# Minibinder mutations against a retron Se72 family effector protein

The target is a retron Se72 family effector protein from Betaproteobacteria, possibly a single domain of it.

Target sequence: MAEVLTGRSVGVIRCYYPLKGYGFIRRLKGKDVFFYRSDASGEEMLFDGAQVSFILQEENKGPRAFEIERIG

Starting binder sequence: QDEVEYIFSNYSYRTLIRILNSLNLSERQRRIVENYLEERYGEYNEYAEEYDRLALRYVEDDPEEKEEFLRALRESEELSKKAILEVIEEYA

Predicted structure:
């Protein structure tokens, strides 16, 4: 619901690998969402369980997140 | 110290042990690193290998992006080997 009103999706960081530069966000429903570190507002928020909002883009390879921001 | 922990956070404990075992270390050196890792057991990412495979699917169809990803994996592993050596030097 919040996603529809703001155009942003919500989820929690499932994993982040700082030297590899990528991670995944888990959602309540749907596949985990891939992201690059460069699409997050800050590295300090990229820990397991951190709540985030993001712009979801469905790609042929799977869902991907952009403009990732911390919730809370 | 924080740099070492930052590097190791990219791996599962099992993979860090595998990397450790790939190095030609004495039993004493190996034990030093094993103790270091055991003290921090809850800080590792148990599914890192599975996620590496999933992430590869996002890049595998673009040769340039795939090469960048694989290079990051190789460089990350080389840094982990150096971090292991730093642990040994610090605690030897």

All structures and effects on binding described here are computed predictions, not measurements.

## Step 1: N10->F

Binder N10, in helix 1, lies against target Y17, P18 and L19. Its side chain hydrogen bonds to the L19 backbone, and its own backbone bonds to target K20. With N10->F, binding is expected to decrease relative to the baseline, the best design so far, which stays as the starting sequence.

F10 touches the same patch but makes neither hydrogen bond. The extra hydrophobic surface probably cannot make up for the lost polar anchoring.

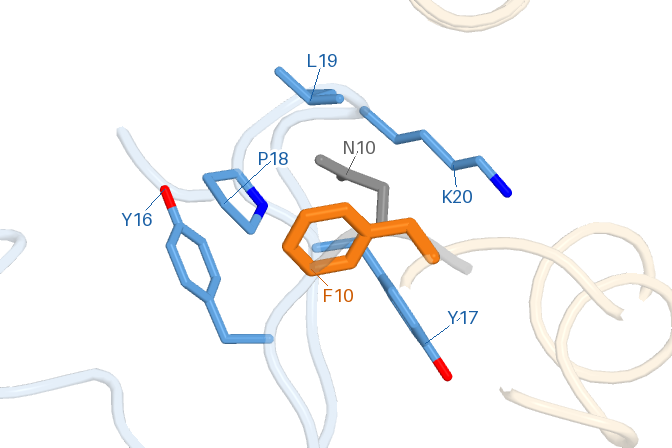
N10->F beside target Y17, P18, L19 and K20, with the old side chain gray, the new one orange and target residues blue. In every panel, a dashed line is a polar contact in that particular model; the text follows the consensus of the predictions, so the two can differ.

## Step 2: A55->V

Binder A55, in helix 4, rests on the aromatic rings of target Y22, F24 and F34. The A55->V variant looks like a much worse binder than the baseline in the prediction and is dropped.

V55 still reaches these rings, but binder Y51 loses its hydrogen bonds to target R14 and Y22, and binder Y58 leaves target F24. The branched side chain likely needs more room than is available and disturbs how the helix sits.

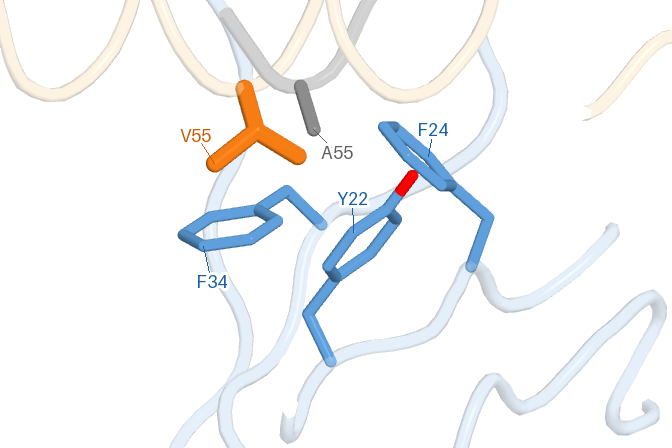
A55->V with target Y22, F24 and F34.

## Step 3: A55->Y

This mutation places an aromatic ring where the methyl of binder A55 meets target Y22, F24 and F34. Swapping in A55->Y is predicted to leave a far weaker binder, so alanine stays.

No reliable binding arrangement emerges. An aromatic patch might seem to invite another ring, but the helix probably lies too close to the target to fit one.

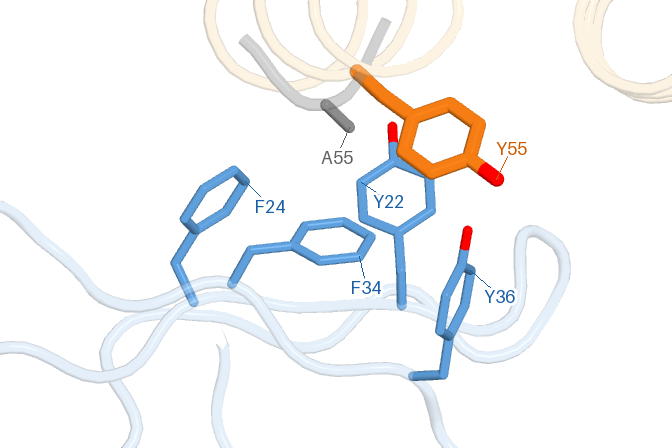
A55->Y with target Y22, F24, F34 and Y36.

## Step 4: N10->Q and S76->A

Binder N10 hydrogen bonds to the target loop at L19 and K20, while binder S76, in helix 5, touches L19. With N10->Q and S76->A together, the modelled interaction is essentially undisturbed, and the baseline is retained.

Q10 preserves the packing and hydrogen bonds of asparagine, suggesting that a longer amide can do the same job. A76 only grazes target L19 and K20.

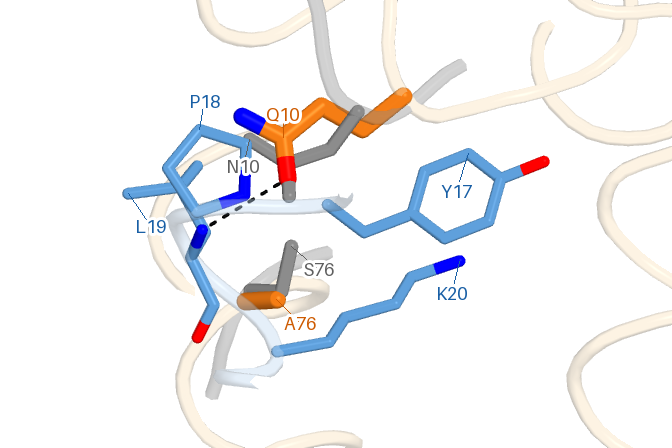
N10->Q and S76->A with target Y17, P18, L19 and K20.

## Step 5: D52->H

Binder D52, in helix 4, forms a salt bridge with target K20 and hydrogen bonds to target Y22 through both side chain and backbone. Once D52->H is introduced, binding is expected to fall below the baseline, and the mutation is rejected.

H52 makes only glancing contact with either residue, and binder Y51 also loses its backbone bond to Y22. Histidine is bulkier and lacks the negative charge, so it is probably a poor partner for the lysine.

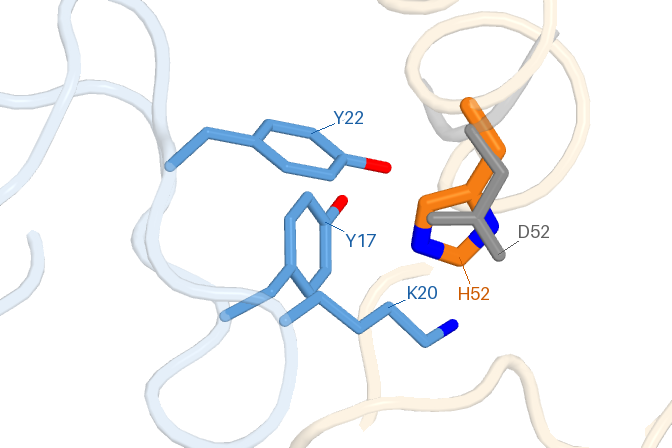
D52->H with target Y17, K20 and Y22.

## Step 6: N10->F and A55->N

Binder N10 grips the target loop around L19, and binder A55 faces target Y22, F24 and F34. The variant with N10->F and A55->N looks like a far poorer binder in the prediction, and neither mutation is kept.

The complex cannot be modelled with confidence. N10->F alone is less damaging, which suggests that N55 adds to the harm, perhaps by forcing a larger, polar group against the rings.

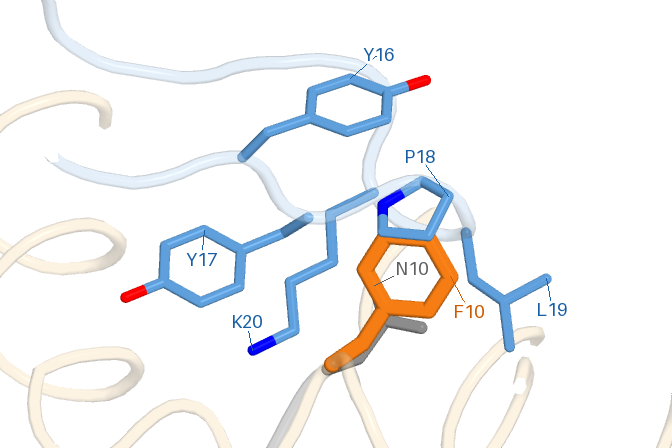
N10->F near target Y17, P18, L19 and K20, with the variant laid onto the baseline's pose.

## Step 7: F69->A

Binder F69, in helix 5, packs against target Y22. Swapping in F69->A is predicted to weaken binding greatly, so phenylalanine remains.

The variant has no dependable docked position. Alanine removes the ring that meets Y22 and may also leave a cavity between the binder's own helices. A residue with few target contacts can evidently still matter a great deal.

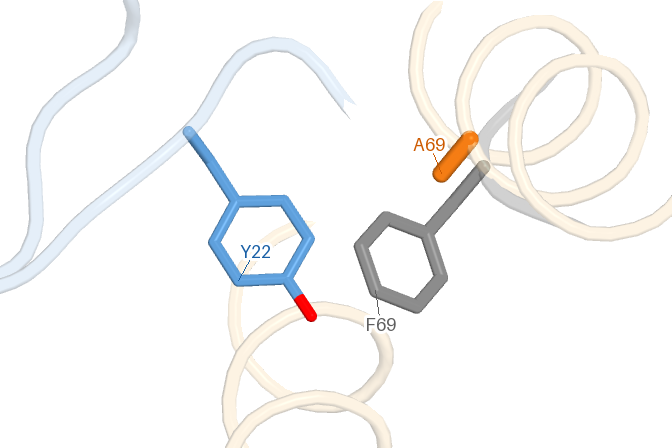
F69->A with target Y22.

## Step 8: S9->A

Binder S9, in helix 1, only brushes target Y17. With S9->A, the computed interaction is about the same as before, and the baseline does not change.

A9 is equally peripheral. A few contacts shift elsewhere, but the serine hydroxyl appears to contribute little.

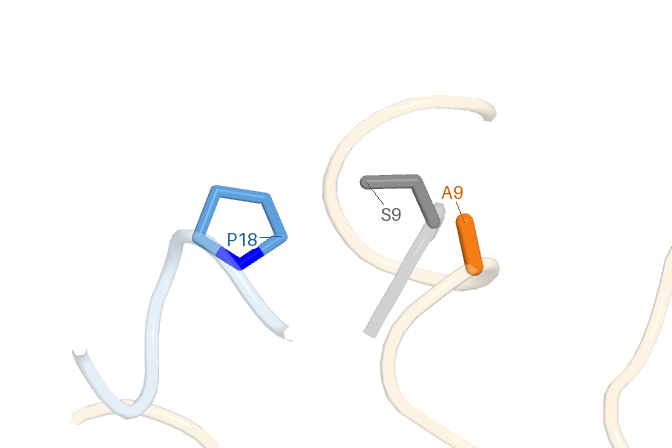
S9->A with target P18.

## Step 9: L54->Y and Y58->R

Both positions are in binder helix 4. L54 touches target F24, while Y58 covers target F24, F34, K61, G62 and P63 and hydrogen bonds to K61 and the P63 backbone. Once L54->Y and Y58->R are combined, binding is expected to drop sharply, and both are discarded.

The prediction gives no trustworthy complex. Arginine would put positive charge near target K61 and R64, and tyrosine could crowd F24, but the effects cannot be separated.

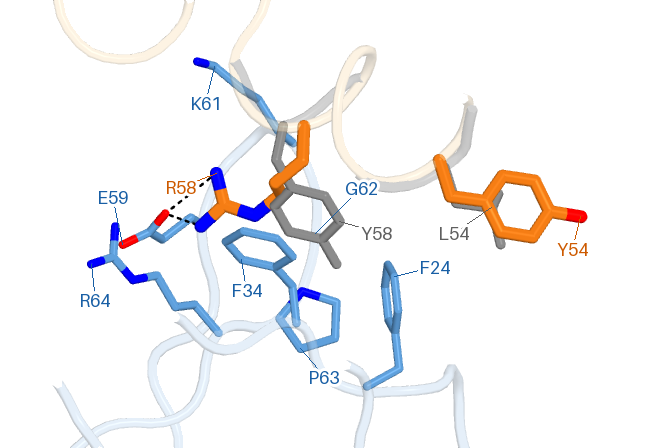
L54->Y and Y58->R with target F24, F34, K61, G62, P63 and R64.

## Step 10: A55->W and F69->Y

Binder A55 and F69 both contact target Y22, and A55 also meets F24 and F34. The variant with A55->W and F69->Y looks like a much worse binder in the model and is set aside.

Again, no convincing binding mode is found. Tryptophan fits the pattern of excess bulk at position 55, so this result says little about whether position 69 accepts a hydroxyl.

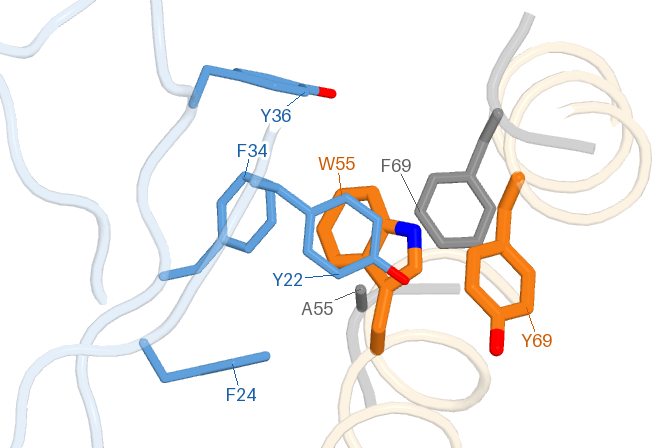
A55->W and F69->Y with target Y22, F24, F34 and Y36.

## Step 11: Y58->M

Binder Y58 spans target F24, F34 and the K61 to P63 stretch, with hydrogen bonds to K61 and P63. Swapping in Y58->M is predicted to give a stronger binder, and this becomes the baseline.

M58 keeps contact with target F34, K61 and G62 but gives up F24, P63 and the hydrogen bonds. Meanwhile, binder V59 reaches target F34, binder E60 forms a salt bridge with target K61, and binder A72 meets target K20. The slimmer, flexible side chain may let its neighbours settle closer, outweighing its own lost contacts.

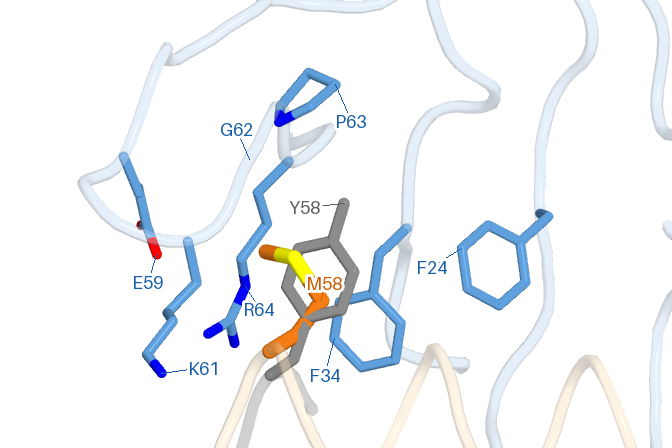
Y58->M with target F24, F34, K61, G62 and P63.

## Step 12: Y47->G

Binder Y47, in the loop before helix 4, has only marginal contact with target Y17. With Y47->G, the predicted interaction is largely unchanged, so the baseline keeps its tyrosine.

G47 is similarly remote, and binder A72 slips off target K20. Removing the whole ring at little cost suggests that it does not carry the interface.

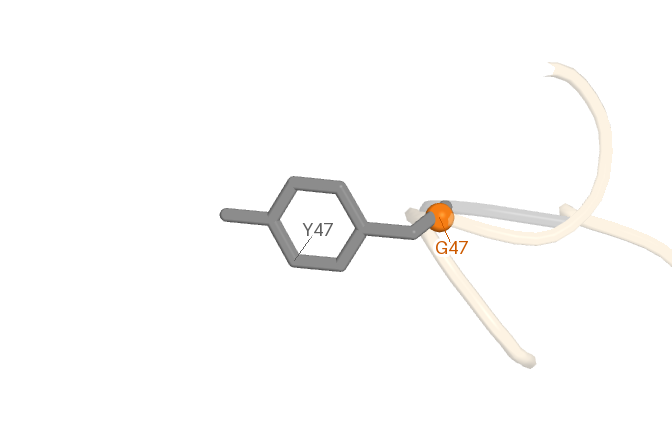
Y47->G, with no target residue close enough to be drawn.

## Step 13: Y11->F

Binder Y11, in the loop after helix 1, lies against target K20. Once Y11->F is introduced, binding is expected to increase, and the mutation joins M58 in the baseline.

F11 packs on K20 just as tyrosine does, so the contacts do not explain the gain. One possibility is that a ring without a hydroxyl better suits the lysine's hydrocarbon stem.

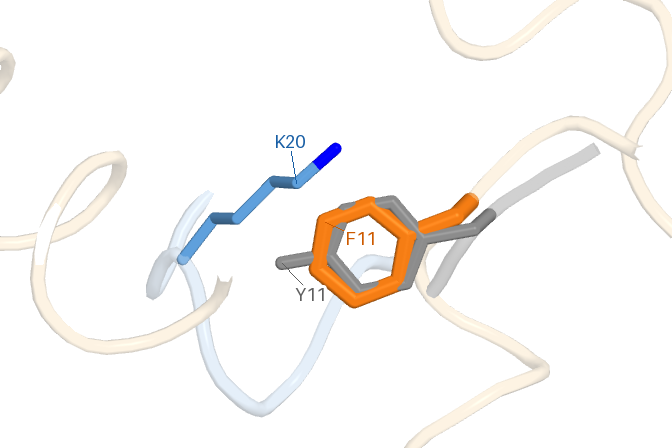
Y11->F with target K20.

## Step 14: S76->A and L79->E

Binder S76 and L79, both in helix 5, touch target L19. The variant with S76->A and L79->E looks like a better binder in the prediction, and both mutations are carried forward.

A76 now packs against target L19 and K20, while E79 stays on L19 without forming a salt bridge. Alanine favors helices and may fit snugly here, and glutamate may suit a partly exposed edge. Neither can be credited alone, since S76->A appears otherwise only in the neutral pair of step 4.

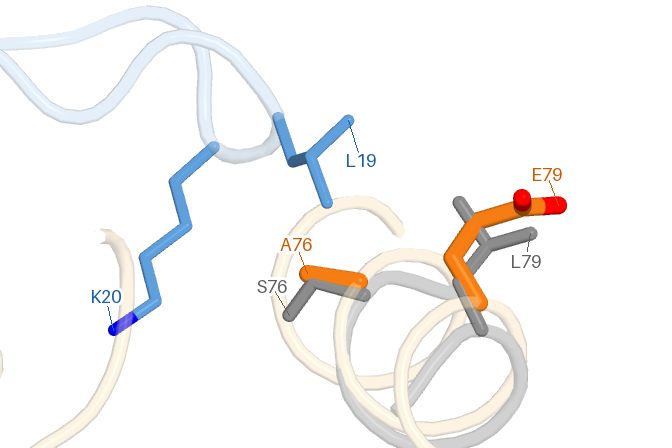
S76->A and L79->E with target L19 and K20.

## Step 15: L54->E and E65->Y

Binder L54 packs on target F24. In the current baseline, binder E65, in helix 5, touches and hydrogen bonds to target Y36 and forms a salt bridge with target R64. Swapping in L54->E and E65->Y is predicted to leave a much weaker binder, and the pair is rejected.

Y65 still touches Y36 but loses the hydrogen bond and salt bridge, while E54 puts a charge against hydrophobic F24. Binder A55 also loses F24, and binder Y51 loses its bond to target D32. Either mutation, or both, could be responsible.

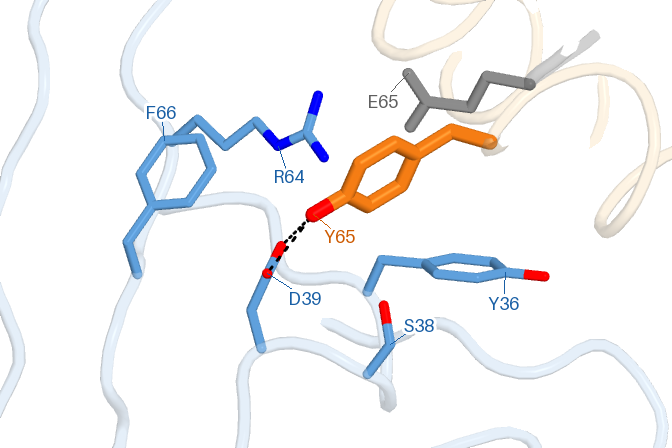
E65->Y near target Y36 and R64, with the old binder laid onto the new pose.

## Step 16: A55->M

Binder A55 still sits against target Y22, F24 and F34. Due to A55->M, the modelled interaction is severely undermined, and the baseline stands.

M55 touches Y22 and F34 and extends to target Y36, but misses F24. Binder V59 leaves F34, and the salt bridge from binder E60 to target K61 disappears. Even a flexible side chain seems to wedge this end of the helix away.

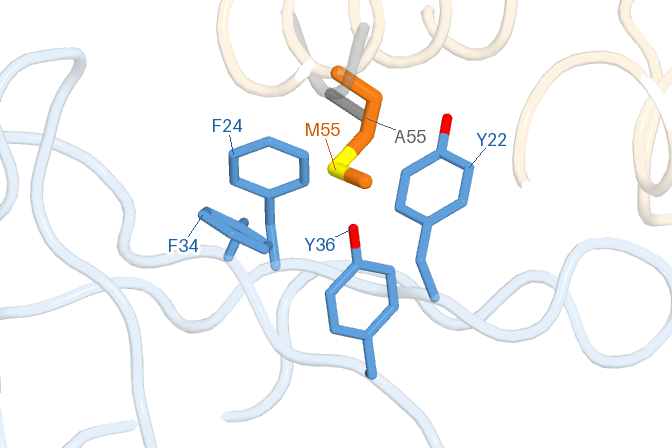
A55->M with target Y22, F24, F34 and Y36.

## Step 17: D52->N

Binder D52 pairs with target K20 and hydrogen bonds to target Y22. Once D52->N is introduced, binding is expected to decrease steeply, so aspartate is retained.

No credible complex is obtained. Asparagine has nearly the same shape but no charge, so this result and that of histidine both point to the carboxylate as the essential feature.

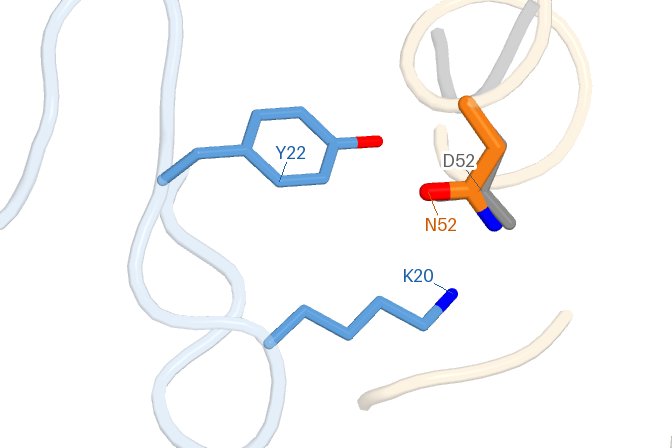
D52->N near target K20 and Y22, with the variant laid onto the baseline's pose.

## Step 18: Y47->R and A55->L

Binder Y47 skims target Y17, and binder A55 contacts target Y22, F24 and F34. The variant with Y47->R and A55->L looks like a far worse binder in the prediction and is not kept.

R47 brings a like charge close to target R14. L55 loses F24, and binder V59 and E60 lose their contacts with target F34 and K61, as with M55. Crowding at position 55 is a likely cause, though repulsion may contribute.

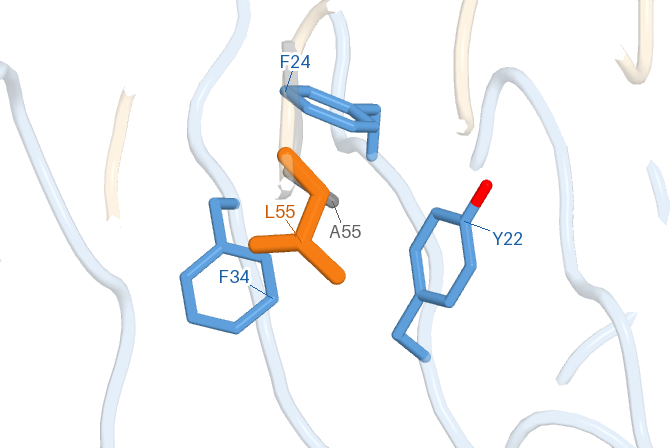
A55->L with target Y22, F24 and F34.

## Step 19: N10->P

Binder N10 lies on target Y17, P18 and L19, with hydrogen bonds to L19 and K20. Swapping in N10->P is predicted to weaken binding greatly, and asparagine stays.

P10 touches Y17 and K20 and keeps the backbone bond to K20, but loses P18 and L19. Like phenylalanine, proline cannot donate a side-chain hydrogen bond to the L19 backbone. It may also distort the end of helix 1.

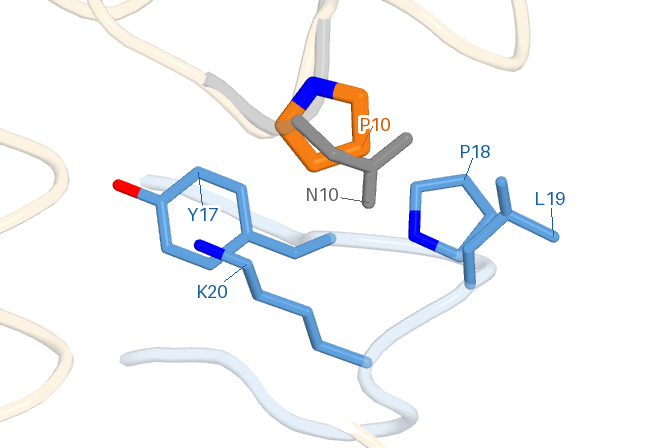
N10->P with target Y17, P18, L19 and K20.

## The resulting design

The best design is the baseline from step 14, carrying Y11->F, Y58->M, S76->A and L79->E. It is predicted to bind far better than the starting design, with a confidently modelled interface.

Final binder sequence: QDEVEYIFSNFSYRTLIRILNSLNLSERQRRIVENYLEERYGEYNEYAEEYDRLALRMVEDDPEEKEEFLRALREAEEESKKAILEVIEEYA

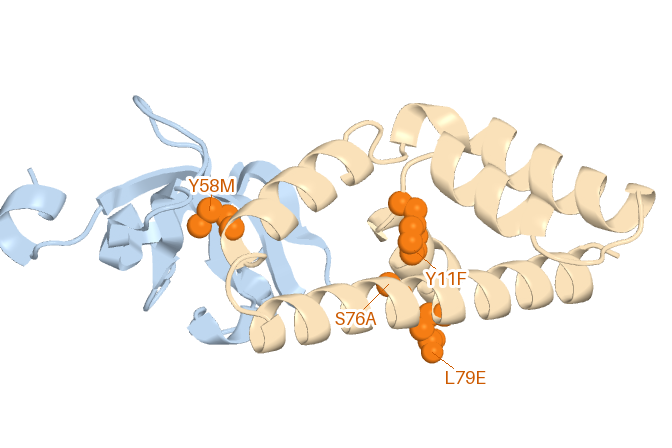
The whole final complex, with the target pale blue, the binder pale orange and side chains that differ from the start as orange spheres.

## What this target wants from a binder

The predictions favor a helix lying close against target Y22, F24 and F34. Binder position 55 needs to stay small: every variant with a residue larger than alanine there fares much worse. Around it, the favored binder residues are aspartate at 52 for target K20 and Y22, phenylalanine at 69 against Y22, and methionine rather than tyrosine at 58. Binder Y51, though never mutated, also makes broad contact across target R14, C15, Y17 and F24.

At the target's Y17 to K20 stretch, the predictions favor an amide at binder position 10 that bonds to the L19 backbone, phenylalanine at 11, and the A76 and E79 pair. Binder L54 against target F24 and binder E65 against target Y36 and R64 are worth preserving, although both are changed only in combinations. Binder positions 9 and 47 tolerate smaller residues.

The predictions argue against adding bulk at 55, neutralizing 52, removing the ring at 69, or placing phenylalanine or proline at 10. More tentatively, they discourage new positive charges near target R14, K61 and R64.